Redesigning a minibinder against cytochrome c4

The target is cytochrome c4 from an unclassified Marinobacterium, possibly a single domain of it.

Target sequence: MNKLIISALLIASSVSYASEKTVQSQEWSANSLRSAIAAKPVGDVSRGAELNTALMCSSCHGKEGVPPTTRWPAVAGQLESYTYKMLLDYKSGARSEDNRANVMTAIADMMSEQDMSDMAAYYASLEAPAHSGKQAPSLVTKGDKERLITPCASCHGLTGQGGIKGTPAISGQSAETIKRALEFYKSGERSSDLYSVMRQASMKLTSSEIDALADYYSGQ

Starting minibinder: SKKSEELRKKIFKVFQKYVRKLEKKNAKKMKKSTDEEEKKKIQKEFYDDIEELLESYSKNSKKVSKQ

Structure prediction before any mutation:
Amino acid sequence: MNKLIISALLIASSVSYASEKTVQSQEWSANSLRSAIAAKPVGDVSRGAELNTALMCSSCHGKEGVPPTTRWPAVAGQLESYTYKMLLDYKSGARSEDNRANVMTAIADMMSEQDMSDMAAYYASLEAPAHSGKQAPSLVTKGDKERLITPCASCHGLTGQGGIKGTPAISGQSAETIKRALEFYKSGERSSDLYSVMRQASMKLTSSEIDALADYYSGQ
Amino acid sequence: SKKSEELRKKIFKVFQKYVRKLEKKNAKKMKKSTDEEEKKKIQKEFYDDIEELLESYSKNSKKVSKQ
Repeated sequence: MNKLIISALLIASSVSYASEKTVQSQEWSANSLRSAIAAKPVGDVSRGAELNTALMCSSCHGKEGVPPTTRWPAVAGQLESYTYKMLLDYKSGARSEDNRANVMTAIADMMSEQDMSDMAAYYASLEAPAHSGKQAPSLVTKGDKERLITPCASCHGLTGQGGIKGTPAISGQSAETIKRALEFYKSGERSSDLYSVMRQASMKLTSSEIDALADYYSGQ
Repeated sequence: SKKSEELRKKIFKVFQKYVRKLEKKNAKKMKKSTDEEEKKKIQKEFYDDIEELLESYSKNSKKVSKQ
């Protein structure tokens, strides 16, 4: 009798406590994203370089932000505000589509906003990986009028250099990483894109078009 | 919670220790190798080991957050 009463009180407290621990990610609004970027501390490149080692970012992403394998994404030369936004996505759970996202969440959980800003500034200062120089598919330069697909180059640039309206650089990224990103947007499992812009574009792509885009933008 | 955060920090420090061990082992193997095919194999083994370690870290960190 007494054990059941005590257990009921503890269960009620545990349920309330557990509910607070289960955080549901929310999609960005223009206001919430603008507010988060406006709150970004000034990045310190030198401190970011120290954190690259201390938080072991370089152990996966490489010392200069370009790993020697295709399994881990290149992060060198990425737009500072985009890297910061991605770290917020991981920390909040807005990026949770696979085991890789869960690993990055565990790392981002150890980072302050200042840490994330310093890392973003450091990676922005590094040399971006080179584009392959392959011939651009028609989707990149012309899009598809019938499917209402905007040319990829209109936002990401012809070679994927990014920067237009804060669009990420994808030039020289591994084909495996680009393909995974497009597939997760297409399925909706990645929903961290403002206005569903990448989800809407990706849902219209065929598997062979995804492969061709990944091959074109990659640094193979 | 404060106790959960402290435990996550301890798990992270253990993870750091093992990453550093793998890096030292990899650096020694890379220094001794003169064959490009062997170097590629050494790097593949390193990133495979890192991936296993990261999965363990992520799982342990997540378990503590749910307590």

Nothing here was measured in the laboratory: the structures and the effects on binding are all computed predictions.

1. With R20Q, binding is predicted to hold steady. In the starting design, the first parent, Arg20 lies on helix 1 of the binder and hydrogen-bonds to the backbone of the target's Thr53. Gln20 is also polar but shorter and uncharged, and it makes no lasting contact with the target. The hydrogen bond therefore seems to contribute little in this setting. The replacement is not carried forward, and the starting design remains the parent.

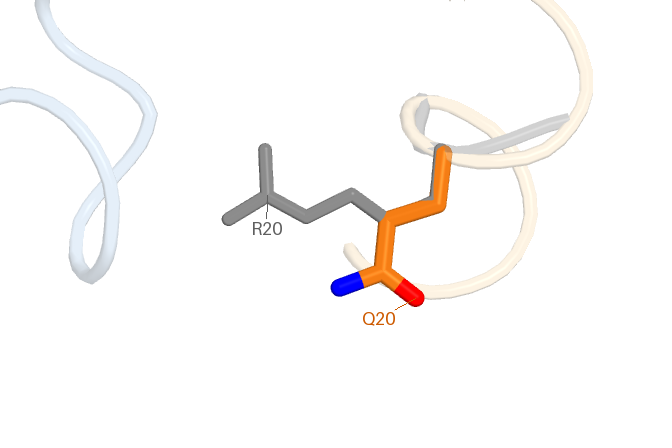
Close-up of R20Q, with the old side chain in gray and the new one in orange; no target residue (blue) is close enough to be drawn. Throughout, dashed lines are the polar contacts of just the one model drawn; the text counts only contacts that most of the models share.

2. The next design pairs F12L with F15L on helix 1, and its predicted consequence is weaker binding. In the parent, Phe12 packs against Leu55, Met56 and Met110 of the target, while Phe15 packs against Met56. Leucine is still hydrophobic but smaller and not aromatic, so lost packing somewhere in the pair may be to blame. The model gives no reliable placement for the new side chains, and two simultaneous changes cannot show which one matters. The parent is kept.

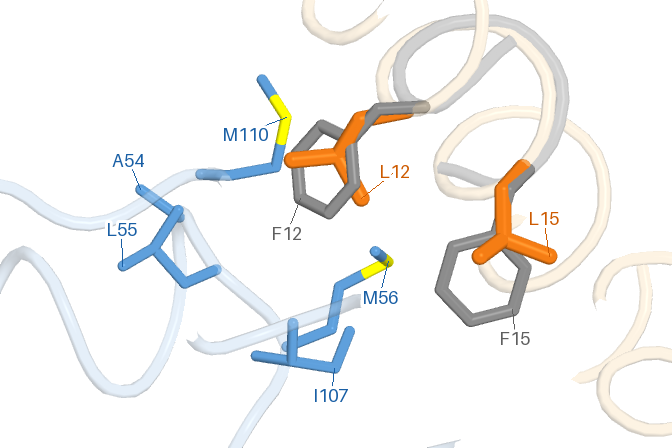
Close-up of F12L and F15L, with the target's Ala54, Leu55, Met56, Ile107 and Met110.

3. If you make Y57V in this binder, predicted binding to the target goes down. Tyr57, on helix 2, packs against the target's Ala106 and also hydrogen-bonds to that residue's backbone. Valine has neither the hydroxyl nor the aromatic ring, so it cannot replace that hydrogen bond and offers less surface for packing. That probably accounts for the loss, although the new side chain's position is too uncertain to describe. The parent stays as it was.

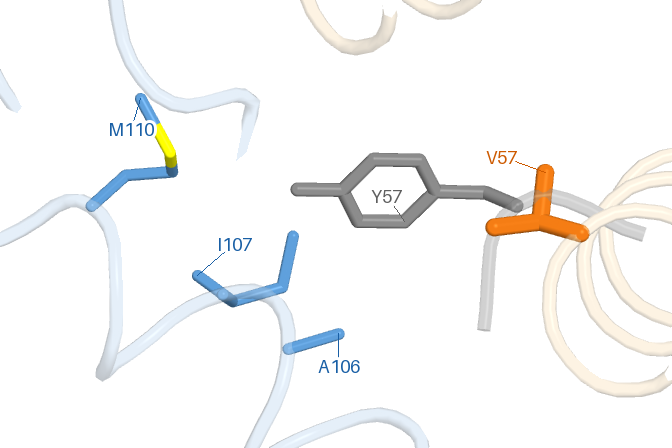
Close-up of Y57V, with the target's Ala106, Ile107 and Met110.

4. Following Q43S, the complex with the target is predicted to be equally stable. Gln43 is on helix 2 and has no steady contact with the target, and neither does the smaller Ser43. Swapping one uncharged polar side chain for another away from the contact surface would be expected to matter little. The replacement is left out of the parent.

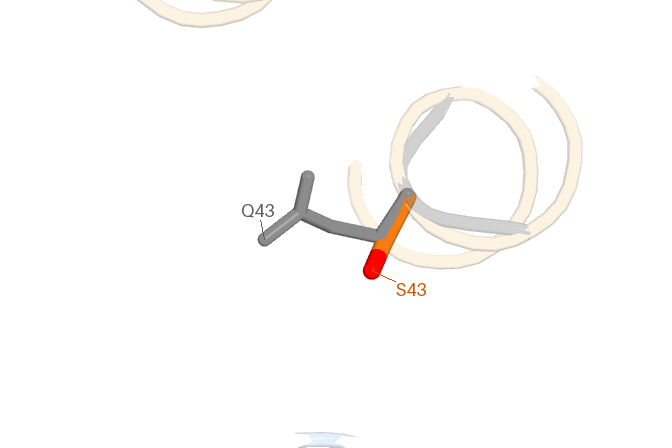
Close-up of Q43S; no target residue is close enough to be drawn.

5. Y47F is predicted to leave binding to the target unchanged. Tyr47, on helix 2, packs against the target's Pro68 and Thr69. Phe47 keeps both contacts and adds Cys60. The two side chains differ only by a hydroxyl, which has no hydrogen bond to the target in the parent, so the shared aromatic ring probably does most of the work here. The extra contact brings no clear gain, and tyrosine stays in the parent.

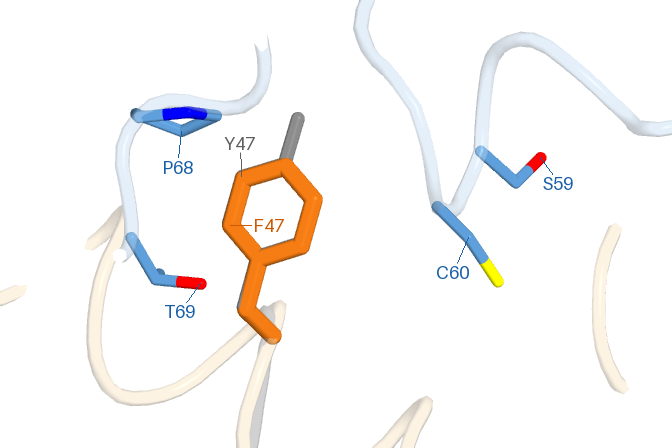
Close-up of Y47F, with the target's Ser59, Cys60, Pro68 and Thr69.

6. As for K62M, the binder is predicted to end up binding about as well as before. Lys62, toward the end of helix 2, makes only marginal contact with the target's Asn102, and Met62 makes no lasting contact at all. Trading a positive charge for a hydrophobic side chain is a substantial chemical change, but at the fringe of the interface there is little for it to act on. The parent is unchanged.

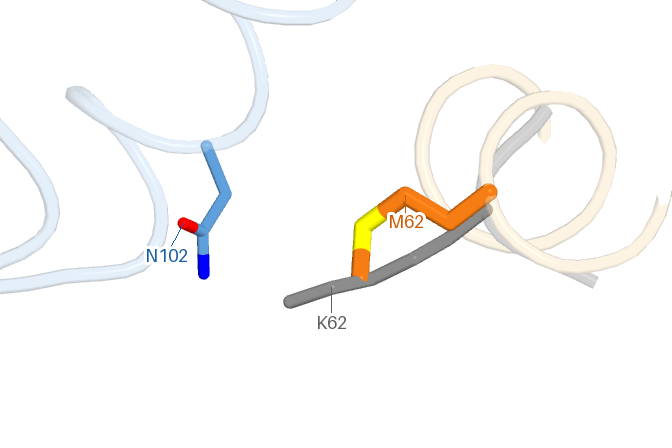
Close-up of K62M, with the target's Asn102.

7. With Q67K, predicted binding again holds steady. Gln67 is the binder's last residue, in a loop, and only grazes the target's Tyr17. Lys67 has no steady contact. Elsewhere, the binder's Val14 now packs against the target's Leu9, and its Asn60 packs against and hydrogen-bonds to Ser13. These additions do not translate into a predicted benefit, and the contacts do not say why. The replacement is not kept.

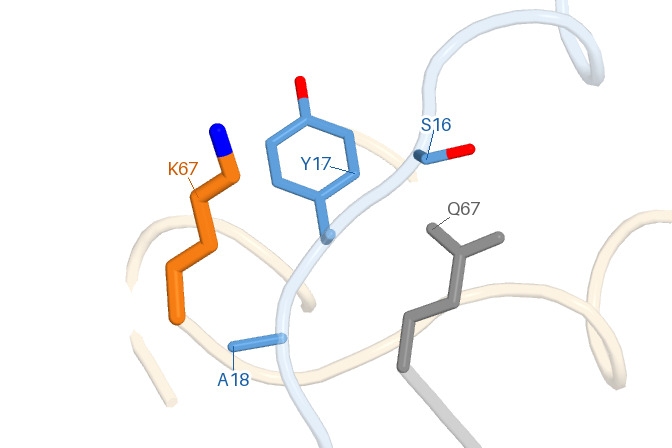
Close-up of Q67K, with the target's Ser16, Tyr17 and Ala18.

8. The next replacement, R8K, falls near the start of helix 1, and its predicted consequence is better binding. Arg8 forms a salt bridge with the target's Asp109, and Lys8 forms the same one, so the positive charge that suits this acidic residue is preserved. Away from the site, the binder's Tyr47 also packs against the target's Arg71. Neither observation clearly explains why lysine should be preferred to arginine. R8K is carried forward, making this design the new parent.

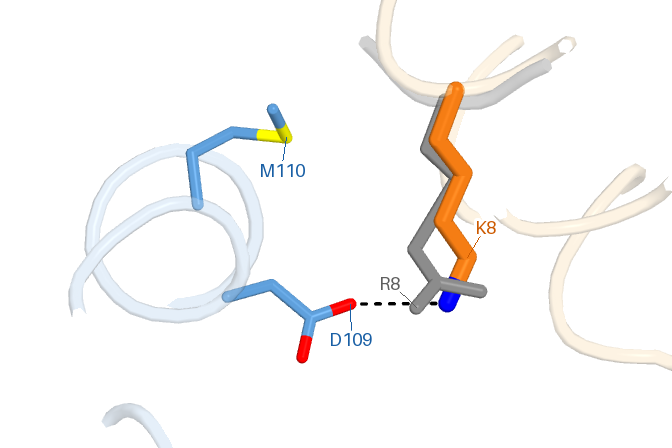
Close-up of R8K, with the target's Asp109 and Met110.

9. If you make K8F and L22Q together in this binder, predicted binding to the target goes down sharply. Phe8 has no charge and cannot form the salt bridge that Lys8 makes with the target's Asp109, which is a likely part of the problem. Leu22, also on helix 1, has no steady target contact in the parent, yet its change from hydrophobic to polar could still contribute. The two effects cannot be separated, and neither new side chain is placed reliably. The parent keeps Lys8 and Leu22.

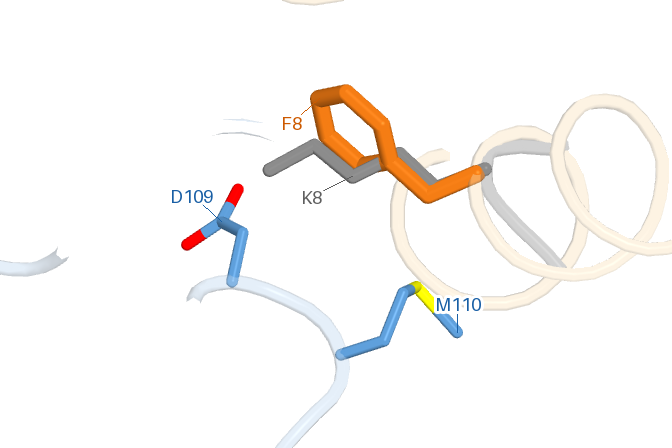
Close-up of K8F, with the target's Asp109 and Met110.

10. Following K3Y and F12W, the complex with the target is predicted to be about equally stable. Residue 3, near the start of the binder, has no steady target contact before or after. Trp12 retains the contacts of Phe12 with the target's Leu55, Met56 and Met110, and its larger aromatic surface also reaches Ile107. Meanwhile, Lys9 no longer packs against Met110, nor Tyr47 against Arg71. Those losses may offset the gain. Neither replacement enters the parent.

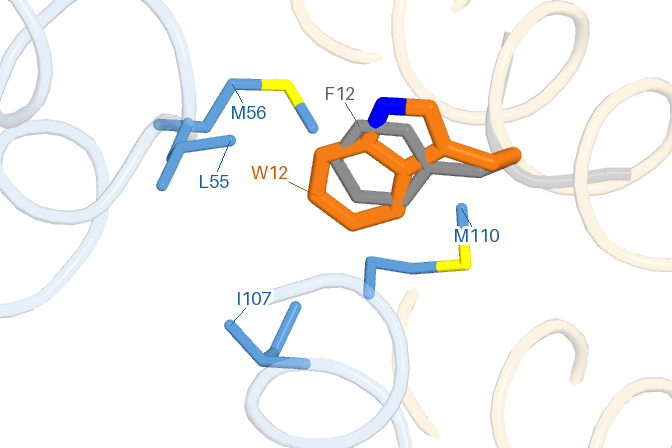
Close-up of F12W, with the target's Leu55, Met56, Ile107 and Met110.

11. Together, I11F and Q67Y are predicted to weaken binding to the target. Ile11, on helix 1, has no steady target contact, whereas Phe11 packs against the target's Leu9 and Ala12. At the binder's end, Gln67 grazes the target's Tyr17, Ala18 and Glu20, and Tyr67 settles on nothing. The added hydrophobic contacts at position 11 evidently do not ensure a better complex, but the contacts do not reveal the cause of the loss. The parent remains in place.

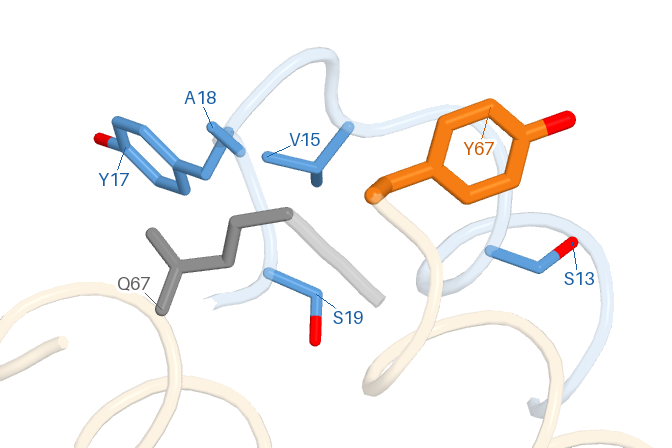
Close-up of Q67Y, with the target's Ser13, Val15, Tyr17, Ala18 and Ser19.

12. As for K9Y and F12P, the binder is predicted to end up binding much worse. In the parent, Lys9 packs against the target's Met110, and Phe12 packs against Leu55, Met56 and Met110. Proline removes the aromatic ring and is poorly tolerated within a helix, so F12P is a plausible source of much of the damage. K9Y was changed at the same time, however, and its share is unknown. The model places neither new side chain with confidence, and both replacements are dropped.

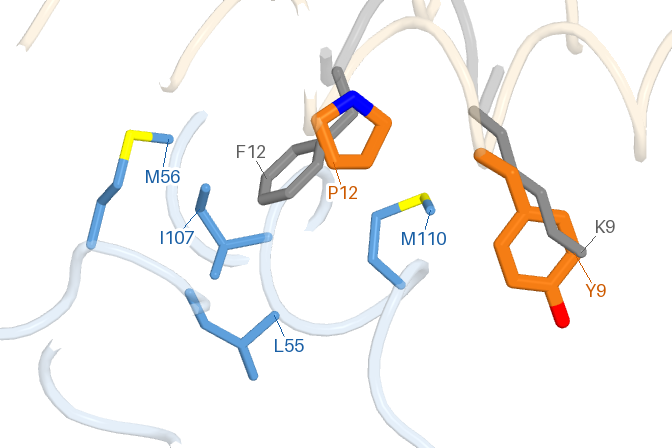
Close-up of F12P and K9Y, with the target's Leu55, Met56, Ile107 and Met110.

13. With E51Q, binding is predicted to improve. Glu51, on helix 2, forms a salt bridge with the target's Arg71; Gln51 instead hydrogen-bonds to Trp72. Losing a charge pair might look costly, but the binder's Asp48 still forms its own salt bridge with Arg71, so a second acidic partner may be unnecessary. Lys9 also stops packing against Met110, and Tyr47 against Arg71, which makes the gain harder to explain fully. E51Q joins the parent.

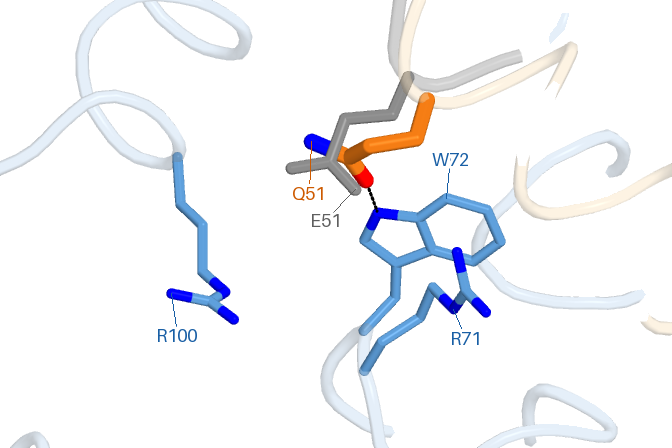
Close-up of E51Q, with the target's Arg71, Trp72 and Arg100.

14. Next comes S61H, toward the end of helix 2, and its predicted consequence is better binding. Ser61 only skims the target's Ala106. His61 packs against Ala106 and Asp109 and hydrogen-bonds to Asp109, a sensible match between a larger polar side chain and an acidic one. The binder also shifts on the target, and Lys8 gains packing against Met110, so the new histidine contacts may not be the whole explanation. S61H is carried forward.

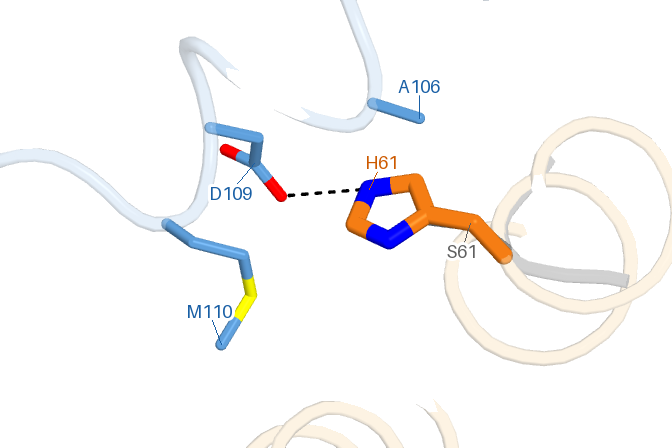
Close-up of S61H, with the target's Ala106, Asp109 and Met110.

15. If you make F15T and I50L together in this binder, predicted binding to the target goes up. Phe15 packs against the target's Met56 and Ile107; the smaller Thr15 keeps only Met56. On helix 2, Ile50 packs against Trp72, while Leu50 reaches Ser59 and Cys60 as well. Around them, Gln51 gains a hydrogen bond to Arg71, Glu55 packs against Asn99 and His61 against Met110. In exchange, Leu54 gives up Cys60 and Trp72, and Ser58 loses its hydrogen bond to the backbone of Asn102. Leucine's broader hydrophobic contact may help, but the pair was not separated. Both replacements enter the parent.

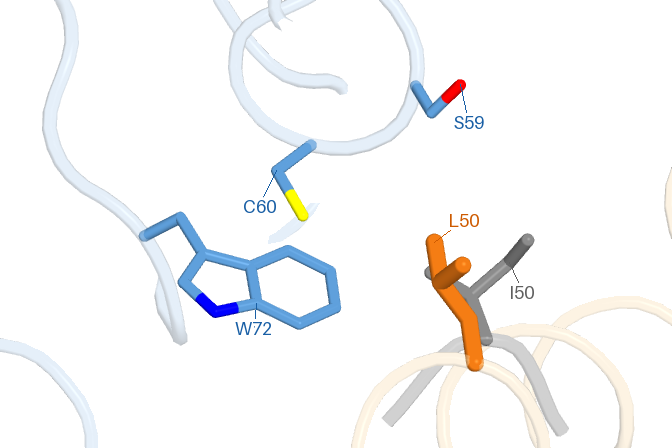
Close-up of I50L, with the target's Ser59, Cys60 and Trp72.

16. Following E23P, the complex with the target is predicted to be far less stable. Glu23, on helix 1, hydrogen-bonds to the target's Ser59. Proline's side chain cannot make that bond, and proline also tends to disrupt a helix, so either effect or both could underlie the loss. No dependable position emerges for Pro23. Glu23 stays, and the parent is unchanged.

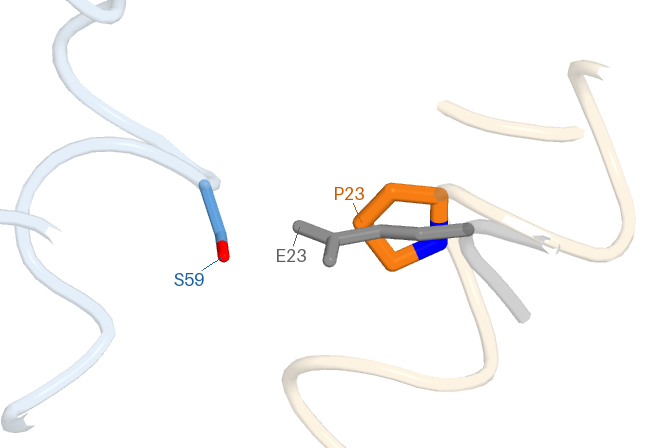
Close-up of E23P, with the target's Ser59.

The best design overall is therefore the one from trial 15, which carries R8K, E51Q, S61H, F15T and I50L. It is predicted to bind far better than the starting design.

Final design: SKKSEELKKKIFKVTQKYVRKLEKKNAKKMKKSTDEEEKKKIQKEFYDDLQELLESYSKNHKKVSKQ

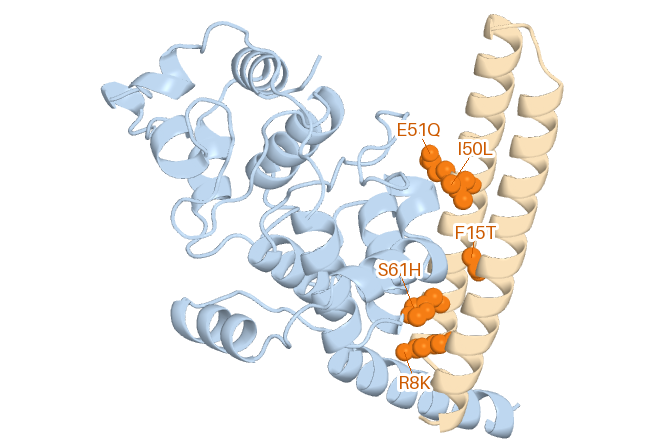
The whole final complex, with the target in pale blue, the binder in pale orange and the side chains that differ from the start shown as orange spheres.

For this target, the predictions favor a binder whose two helices combine hydrophobic packing with well-placed polar and charged partners. On helix 1, position 12 calls for a large aromatic side chain against Leu55, Met56 and Met110: phenylalanine serves well, and tryptophan appears tolerated. Position 15 is less demanding, since threonine is accepted alongside I50L. Position 8 favors a positive charge facing Asp109, with lysine preferred to arginine. Glu23 is best kept for its hydrogen bond to Ser59.

On helix 2, Tyr57 is worth keeping for its packing and hydrogen bond at Ala106, and position 47 needs an aromatic ring, with or without the hydroxyl. Asp48 supplies the acidic partner for Arg71, leaving position 51 free to be a neutral glutamine. Histidine at 61 suits Asp109, and leucine at 50 is a promising fit beside Cys60 and Trp72, although its own contribution was never isolated.

The predictions advise against proline within helix 1, and against giving up the charge at position 8 or the ring at position 57. Changes at positions 43 and 62 have little predicted effect, so effort is better spent on the residues that face the target directly.